# Minibinder swaps against a pyridoxamine 5'-phosphate oxidase N-terminal domain-containing protein

A tryptophan sits in a surface loop of the target, a pyridoxamine 5'-phosphate oxidase N-terminal domain-containing protein. Around it lie glycine-rich loops, a tyrosine and several charged residues, forming the site for a 64-residue helical minibinder.

Target sequence: MTETTNDPTTTTNLDRYGSAPLRWSRPRDILAADTPGVDLTFFLATVRPDGRPHTAGVGAVWVDGALYFKSGPGTRKSRNLAANPACGVSVRLRGIDLTLEGTAHRVTDPSTLERVAAVFREGGWPASAEGDALTAPYSAPSAGPAPWHLYRLTLHTAIGVAGAEPYGATRWDFAR

Starting binder: MTPEEFEEAFRENLPRFLAALRRRAERRGDERLERVIAEGDEDELRRYFYLMLERIGFGGADDR

Here is the predicted structure of the unmutated complex.
Amino acid sequence: MTETTNDPTTTTNLDRYGSAPLRWSRPRDILAADTPGVDLTFFLATVRPDGRPHTAGVGAVWVDGALYFKSGPGTRKSRNLAANPACGVSVRLRGIDLTLEGTAHRVTDPSTLERVAAVFREGGWPASAEGDALTAPYSAPSAGPAPWHLYRLTLHTAIGVAGAEPYGATRWDFAR
Amino acid sequence: MTPEEFEEAFRENLPRFLAALRRRAERRGDERLERVIAEGDEDELRRYFYLMLERIGFGGADDR
């Protein structure tokens, strides 16, 4: 079962004050409702060839149960992922801080590129699929030139820490 | 992107951008954002457009 459901195989309650485990549906549904969004900052952690961490902000969207993010070709994070797909993503969501760990691989499938581009457009950034990448007429002042590669995160572990009721802290582990 | 290019992009895309912001404000019940949109405060709208580029359109700084 590839994209229909990605539910945790194990749920571990990390709270030490009697709160119940948080449901995975809580951060999942927020990701689906709130990405892409001007008030969300996703930070991607990748591994350099010498093992040192690299972190960078990325634009990201939750589409059909998976996280996608963009990266310019030739950037440090793109080169890191090409050599070692292990990565982490952190984001502060409404009422819950979320960290994700897993592997990220480049997506070149035209229908997936167009599907994800449409989601970015709905959020206000005029992305389109072009060849095996995403393009747009403009992007952040800090970004390099189009086109940008699209990556999909295969989720292995997530940790949520609630900052609003119902409080709690939980780790979710996923198959693979 | 130069300041001139930013301003041109902002002007060219303002209607589409406002529509996206309005949909988001309604989904979240974000009264502050609704007021910014309704008042048409261009300085605040430029700030939101900048954030859209940096947080939605951003493919990571061009750090090689």

All structures and binding changes here are computed, not measured. Each mutant is made from the working design, the best so far, and compared with it. Swaps are always in the binder.

## L to P at position 53, G to P at position 57

Once both prolines are adopted, the binder is predicted to hold the target more loosely, and it has no reliable pose. Both positions are in its third helix, where L53 rests on target Y138, S139 and A140, and G57 only grazes target W125. Proline lacks a backbone NH, so either swap could distort this helix.

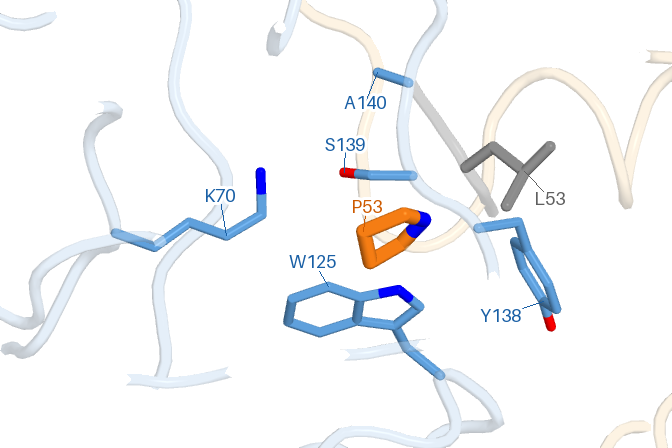
L to P at position 53 near target Y138, S139 and A140, with the old side chain gray, the new one orange and target residues blue. The close-ups each come from a single predicted structure, whose polar contacts are dashed; only those that persist from model to model count as bonds in the text.

## N to K at position 13, R to Y at position 23, Y to M at position 48

Against the working design, this mutant is predicted to be weaker, with an uncertain placement. The swaps replace N13, which hydrogen bonds to target Y138, R23, which bonds to the backbone of target E122, and Y48, which lies against target V38. The loss cannot be assigned to any one of them.

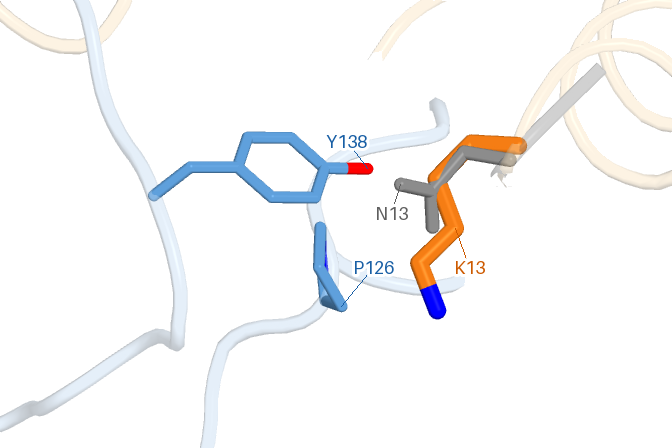
N to K at position 13, with target P126 and Y138.

## M to F at position 1, R to E at position 28, R to G at position 55

The model says these swaps weaken the interface, and it finds no dependable pose. In the working design, M1 touches target Y138, R28 forms salt bridges with target D34 and D39, and R55 hydrogen bonds to target T41 and the V38 backbone. Reversing a charge beside the aspartates could hurt, as could putting flexible glycine in a helix.

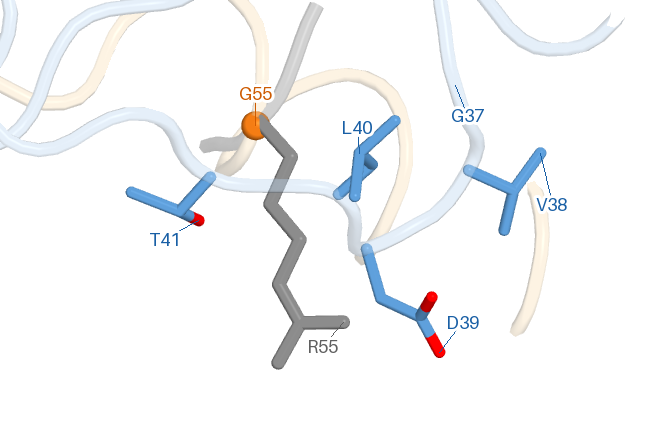
R to G at position 55, with target V38, D39 and T41.

## R to K at position 24, G to S at position 59, D to E at position 62

With these swaps in place, the binder is predicted to match the working design, so they are not kept. K24 preserves arginine's salt bridge to target D39 and its bond to the D34 backbone. S59 trades a hydrogen bond with target K77 for one with the target G57 backbone. E62 keeps the backbone pairing with target S142 and adds a bond to G144. Similar chemistry seems to give a similar interface.

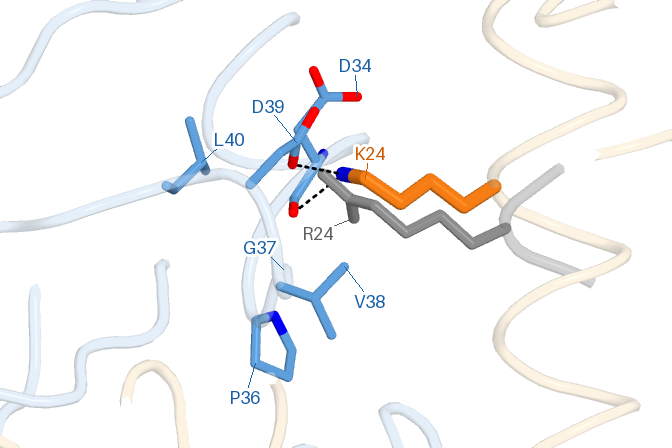
R to K at position 24, with target D34, G37 and D39.

## E to R at position 12, N to F at position 13, G to A at position 57

This mutant plausibly binds about the same, going by the prediction, and is set aside. Position 12 makes no lasting target contact as either residue. F13 gives up the hydrogen bond to target Y138 but spreads over P126, P137 and Y138, while A57 settles against target W125. The extra nonpolar contact brings no net gain.

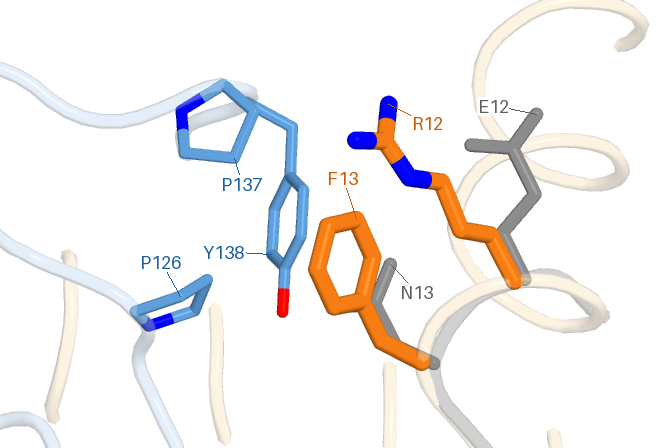
N to F at position 13 and E to R at position 12, with target P126, P137 and Y138.

## R to H at position 24, G to A at position 57, R to W at position 64

Once these swaps are adopted, the binder is predicted to grip the target more tightly, and this becomes the working design. H24 loses the salt bridge to target D39 and leans on V38 and D39 instead. A57 meets target W125 and hydrogen bonds to K70 through its backbone. At the binder's tail, W64 retains a backbone bond to target R79 and covers G74 and T75.

Alanine suits a helix better than glycine, and tryptophan offers a flat face in place of a positive charge near a basic patch. Either may help, but neither is isolated.

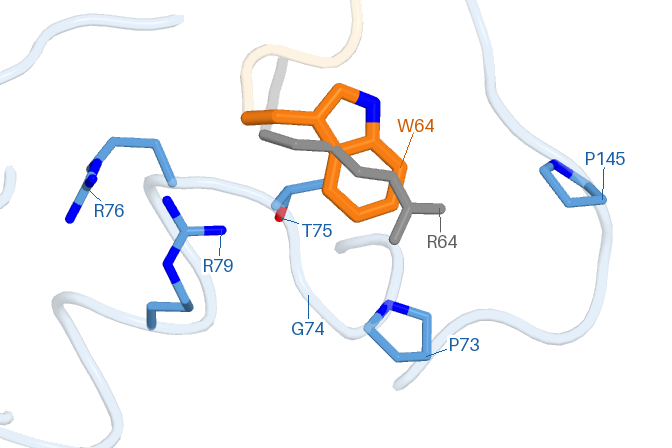
R to W at position 64, with target G74, T75, R76 and R79.

## E to W at position 12, F to D at position 58

Compared with the working design, predicted binding is far weaker, and no trustworthy pose emerges. E12 has no steady target contact to lose, though a bulky tryptophan could disturb its surroundings. F58 pairs its backbone with target G59 and lies against A140 and A143. The contacts cannot tell which swap is responsible.

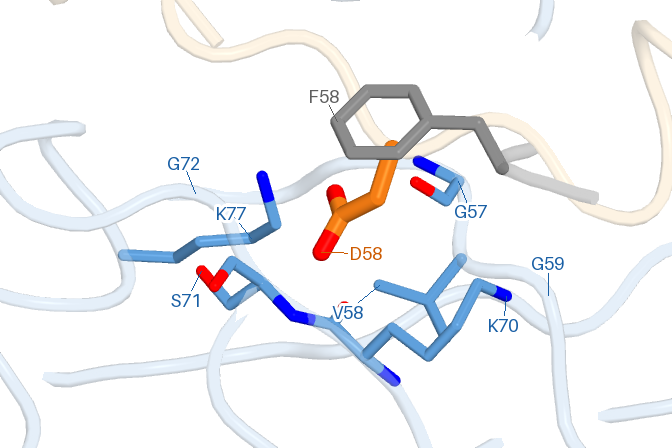
F to D at position 58, with the mutant laid onto the earlier design's pose near target G57, G59, K70 and K77.

## A to N at position 9, E to W at position 12, F to D at position 58

The model says this combination greatly weakens the interface, again leaving the pose unresolved. It repeats the previous pair and adds a polar side chain where A9 touches target Y138. N9 does not rescue the pair, and the effects of W12 and D58 remain entangled.

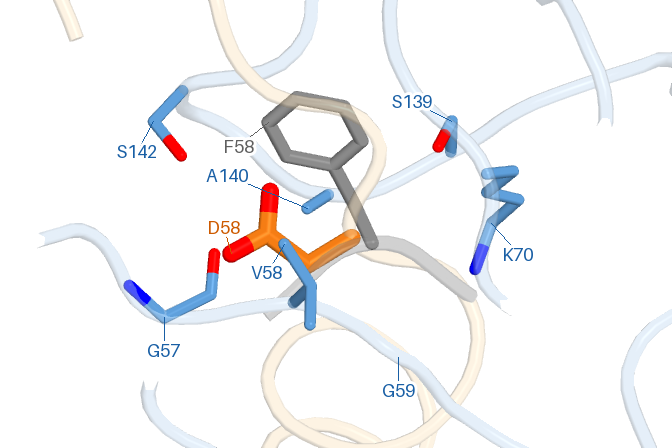
F to D at position 58, with target G59, K70, A140 and S142.

## R to E at position 27, L to I at position 53, D to N at position 62

With these swaps in place, the binder is predicted to fall far short of the working design and cannot be placed with confidence. R27 normally bonds to the target A33 backbone, L53 rests on target Y138 to A140, and D62 forms a salt bridge with target K77. Glutamate may be repelled by nearby target D34, and branched isoleucine may fit the helix poorly, but neither idea is tested alone.

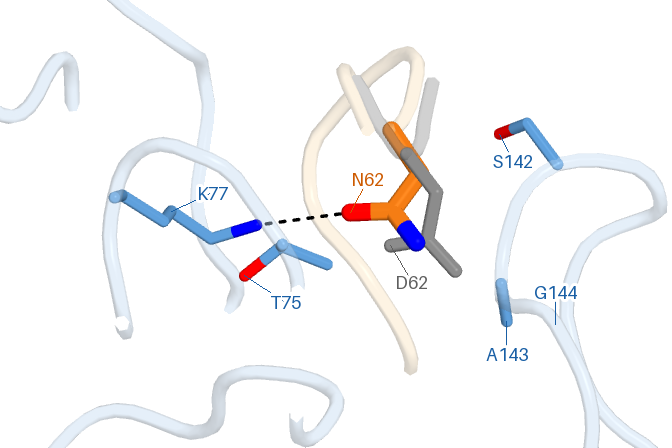
D to N at position 62, with target T75, K77, S142 and G144.

## N to G at position 13

This single swap plausibly improves binding, according to the model, and is carried forward. N13 hydrogen bonds to target Y138 and presses against it, whereas G13 hardly reaches it. The contacts do not explain the gain, though it suggests that this hydrogen bond is dispensable, as the mutant with F13 also implies.

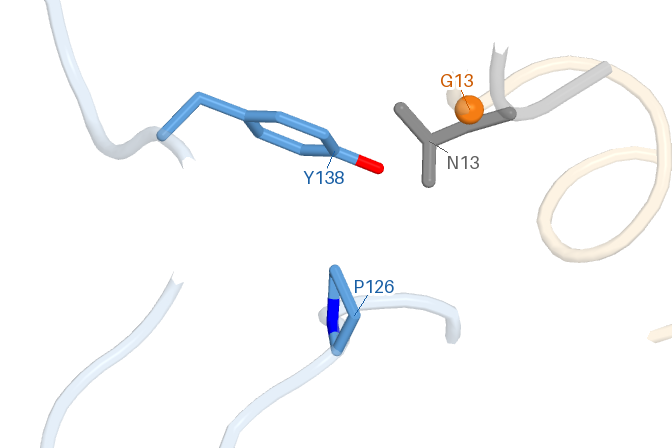
N to G at position 13, with target P126 and Y138.

## R to M at position 16, D to N at position 62

Once M16 and N62 are adopted, the binder is predicted to bind more tightly, and both join the working design. R16 touches target G124 but sits near the like charge of target R121. Neutral M16 nestles against R121, G124 and P126, probably relieving repulsion while adding nonpolar contact. N62 exchanges the salt bridge with target K77 for a hydrogen bond to the S142 backbone. The credit cannot be divided, but N62 is evidently tolerated in this setting.

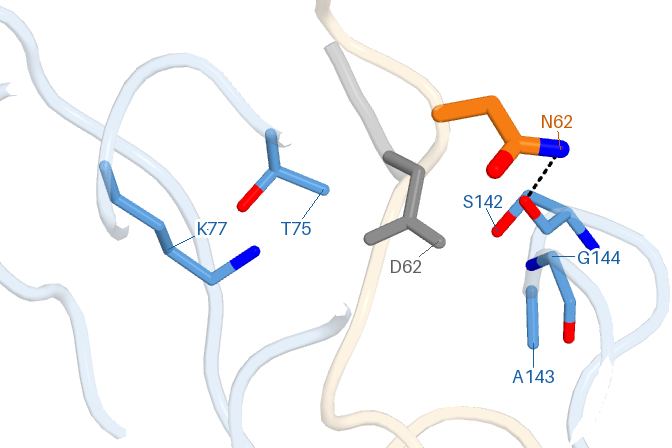
D to N at position 62, with target T75, K77 and S142.

## I to P at position 56, F to V at position 58

Next to the working design, this mutant is predicted to be much weaker. I56 fits among target P36, G37, V38 and F120, with a backbone bond to K70. P56 loses P36, F120 and that bond, and shifts toward L40. V58 abandons the backbone pairing with target G59 and moves against K70, W125 and S139. Neighboring binder residues R55 and A57 also lose contacts, suggesting that the end of the helix is displaced.

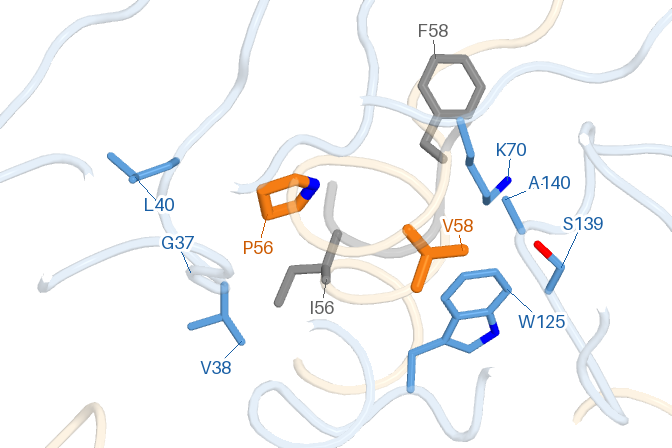
I to P at position 56 and F to V at position 58, with the old binder laid onto the new pose near target V38, L40, K70 and W125.

## R to Y at position 28

The model says Y28 weakens the interface. R28, in the first helix, forms salt bridges with target D34 and D39 despite the nearby positive R94. Tyrosine hydrogen bonds to D34 and lies against D34 and R94, but cannot pair charges. The salt bridges appear to be worth more than relief from R94.

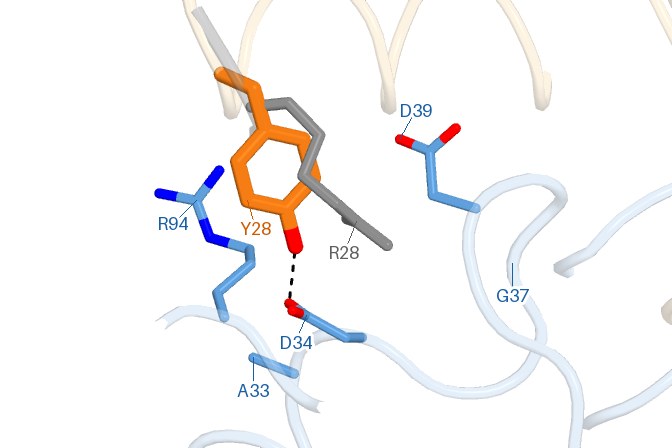
R to Y at position 28, with target D34, D39 and R94.

## R to N at position 28, N to T at position 62

With N28 and T62 in place, the binder is predicted to trail the working design by a wide margin. Short, neutral N28 loses the salt bridges and only brushes target D39 and R94. T62 loses the bond to target S142, and the tail loosens, with binder D63 releasing target H54 and R76. A new salt bridge from binder R27 to target D34 does not compensate.

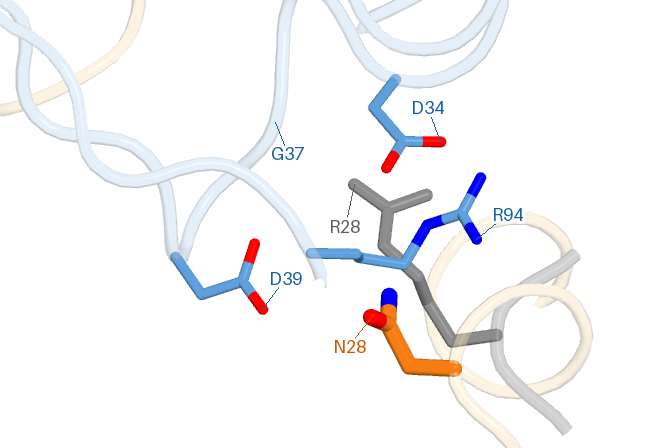
R to N at position 28, with target D34, D39 and R94.

## A to N at position 9, F to D at position 58

This pair plausibly binds better, by the prediction, and becomes the working design. N9 touches target Y138 as alanine does. D58 keeps the backbone pairing with target G59, lies against A140 and A143, and adds a salt bridge to K70. Binder N62 also gains hydrogen bonds to target S142, while I56 loses its bond to K70.

An acid beside K70 is an appealing explanation, though not an isolated one. Both earlier mutants with D58 also carry W12, which points to the tryptophan as their problem. However, positions 13, 16 and 62 have changed since then too.

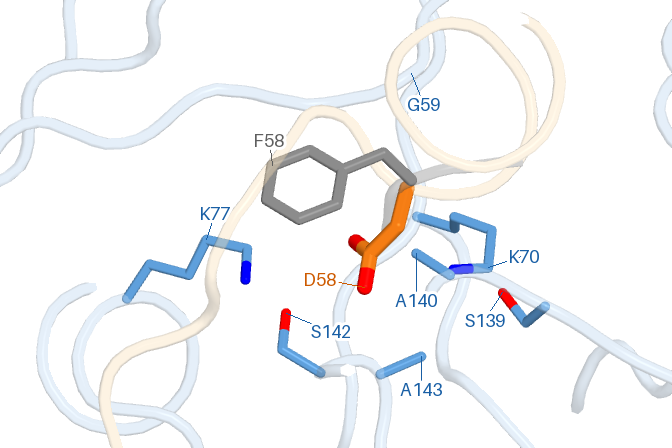
F to D at position 58, with target G59, K70, A140 and A143.

## A to L at position 20, R to D at position 23

Once these swaps are adopted, the binder is predicted to hold on far more loosely. Small A20 sits against target G123, whereas L20 reaches R121 and G124, which binder M16 no longer touches. D23 loses arginine's bond to the target E122 backbone and brings a negative charge toward that glutamate. Crowding and unsuitable charge may both contribute.

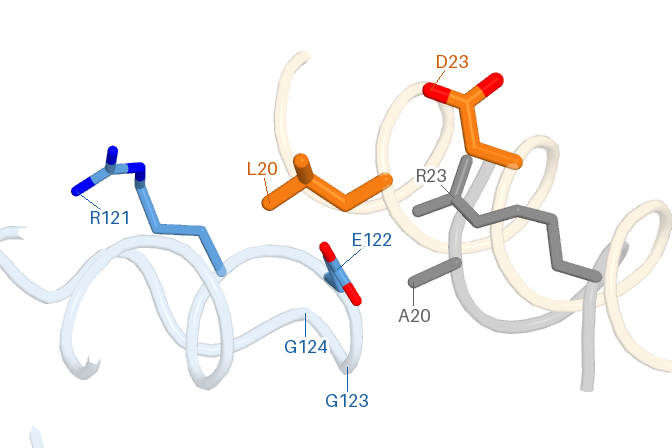
A to L at position 20 and R to D at position 23, with target R121, E122, G123 and G124.

## R to E at position 28

Relative to the working design, E28 is predicted to be weaker. Arginine's salt bridges give way to a negative charge close to target D34 and D39. Binder R27 picks up D34 and H24 bonds to D39, without making up the loss. Together with the tyrosine and asparagine mutants, this suggests that the position needs a positive charge.

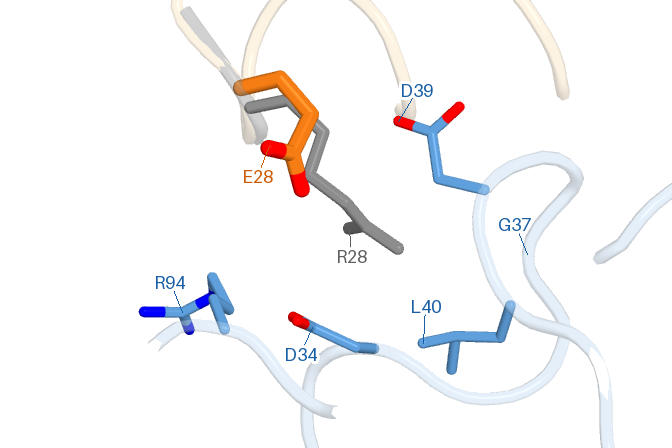
R to E at position 28, with target D34, D39 and R94.

## G to L at position 60, N to L at position 62

The model says the two leucines severely weaken the interface. The backbone of position 60 switches its hydrogen bond from target S142 to K77. N62 bonds to both residues, while L62 scarcely touches S142, and binder D58 loses its pairing with target G59. This polar, closely fitted loop seems to have little use for bulky nonpolar groups.

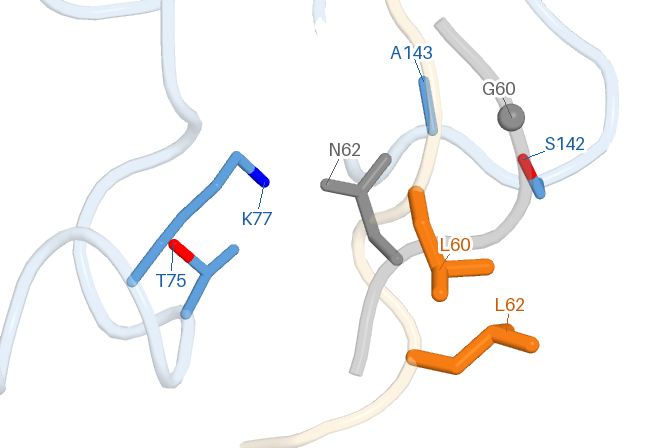
N to L at position 62 and G to L at position 60, with target T75, K77, S142 and A143.

## The best design and what the target favors

The best design is the working design carrying N9, G13, M16, H24, A57, D58, N62 and W64. It is predicted to bind far better than the start, with a confidently modelled interface.

Final binder: MTPEEFEENFREGLPMFLAALRRHAERRGDERLERVIAEGDEDELRRYFYLMLERIADGGANDW

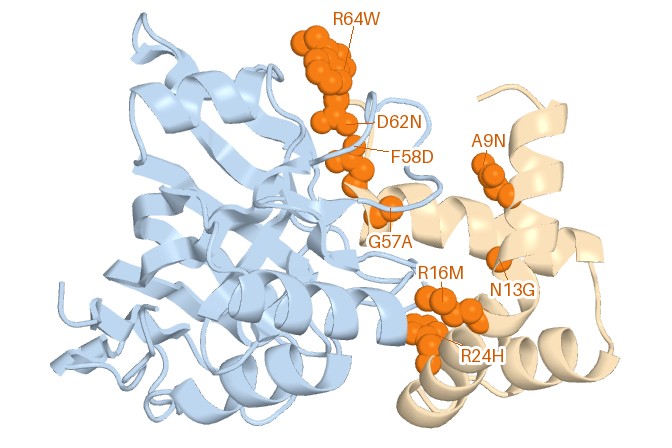
The whole final complex, with the target pale blue, the binder pale orange and side chains that differ from the start as orange spheres.

In the binder's first helix, the predictions favor R28 facing target D34 and D39, the best supported requirement. They also favor glycine over asparagine at position 13. With less certainty, they favor neutral M16 beside target R121, small A20 against target G123, and R23 reaching the target E122 backbone.

The third helix supplies a nonpolar core: Y48, L51 and I56 meet target V38, M52 and A57 meet target W125, and F49 and L53 meet target Y138. Beyond it, the favored design has acidic D58 at target K70, flexible G60 and polar N62 at target S142, and aromatic W64 over target G74 and T75.

The predictions argue against losing the positive charge at position 28. From combined swaps only, they also discourage proline in the third helix, tryptophan at position 12, bulk at 20 with an acid at 23, and leucines at 60 and 62.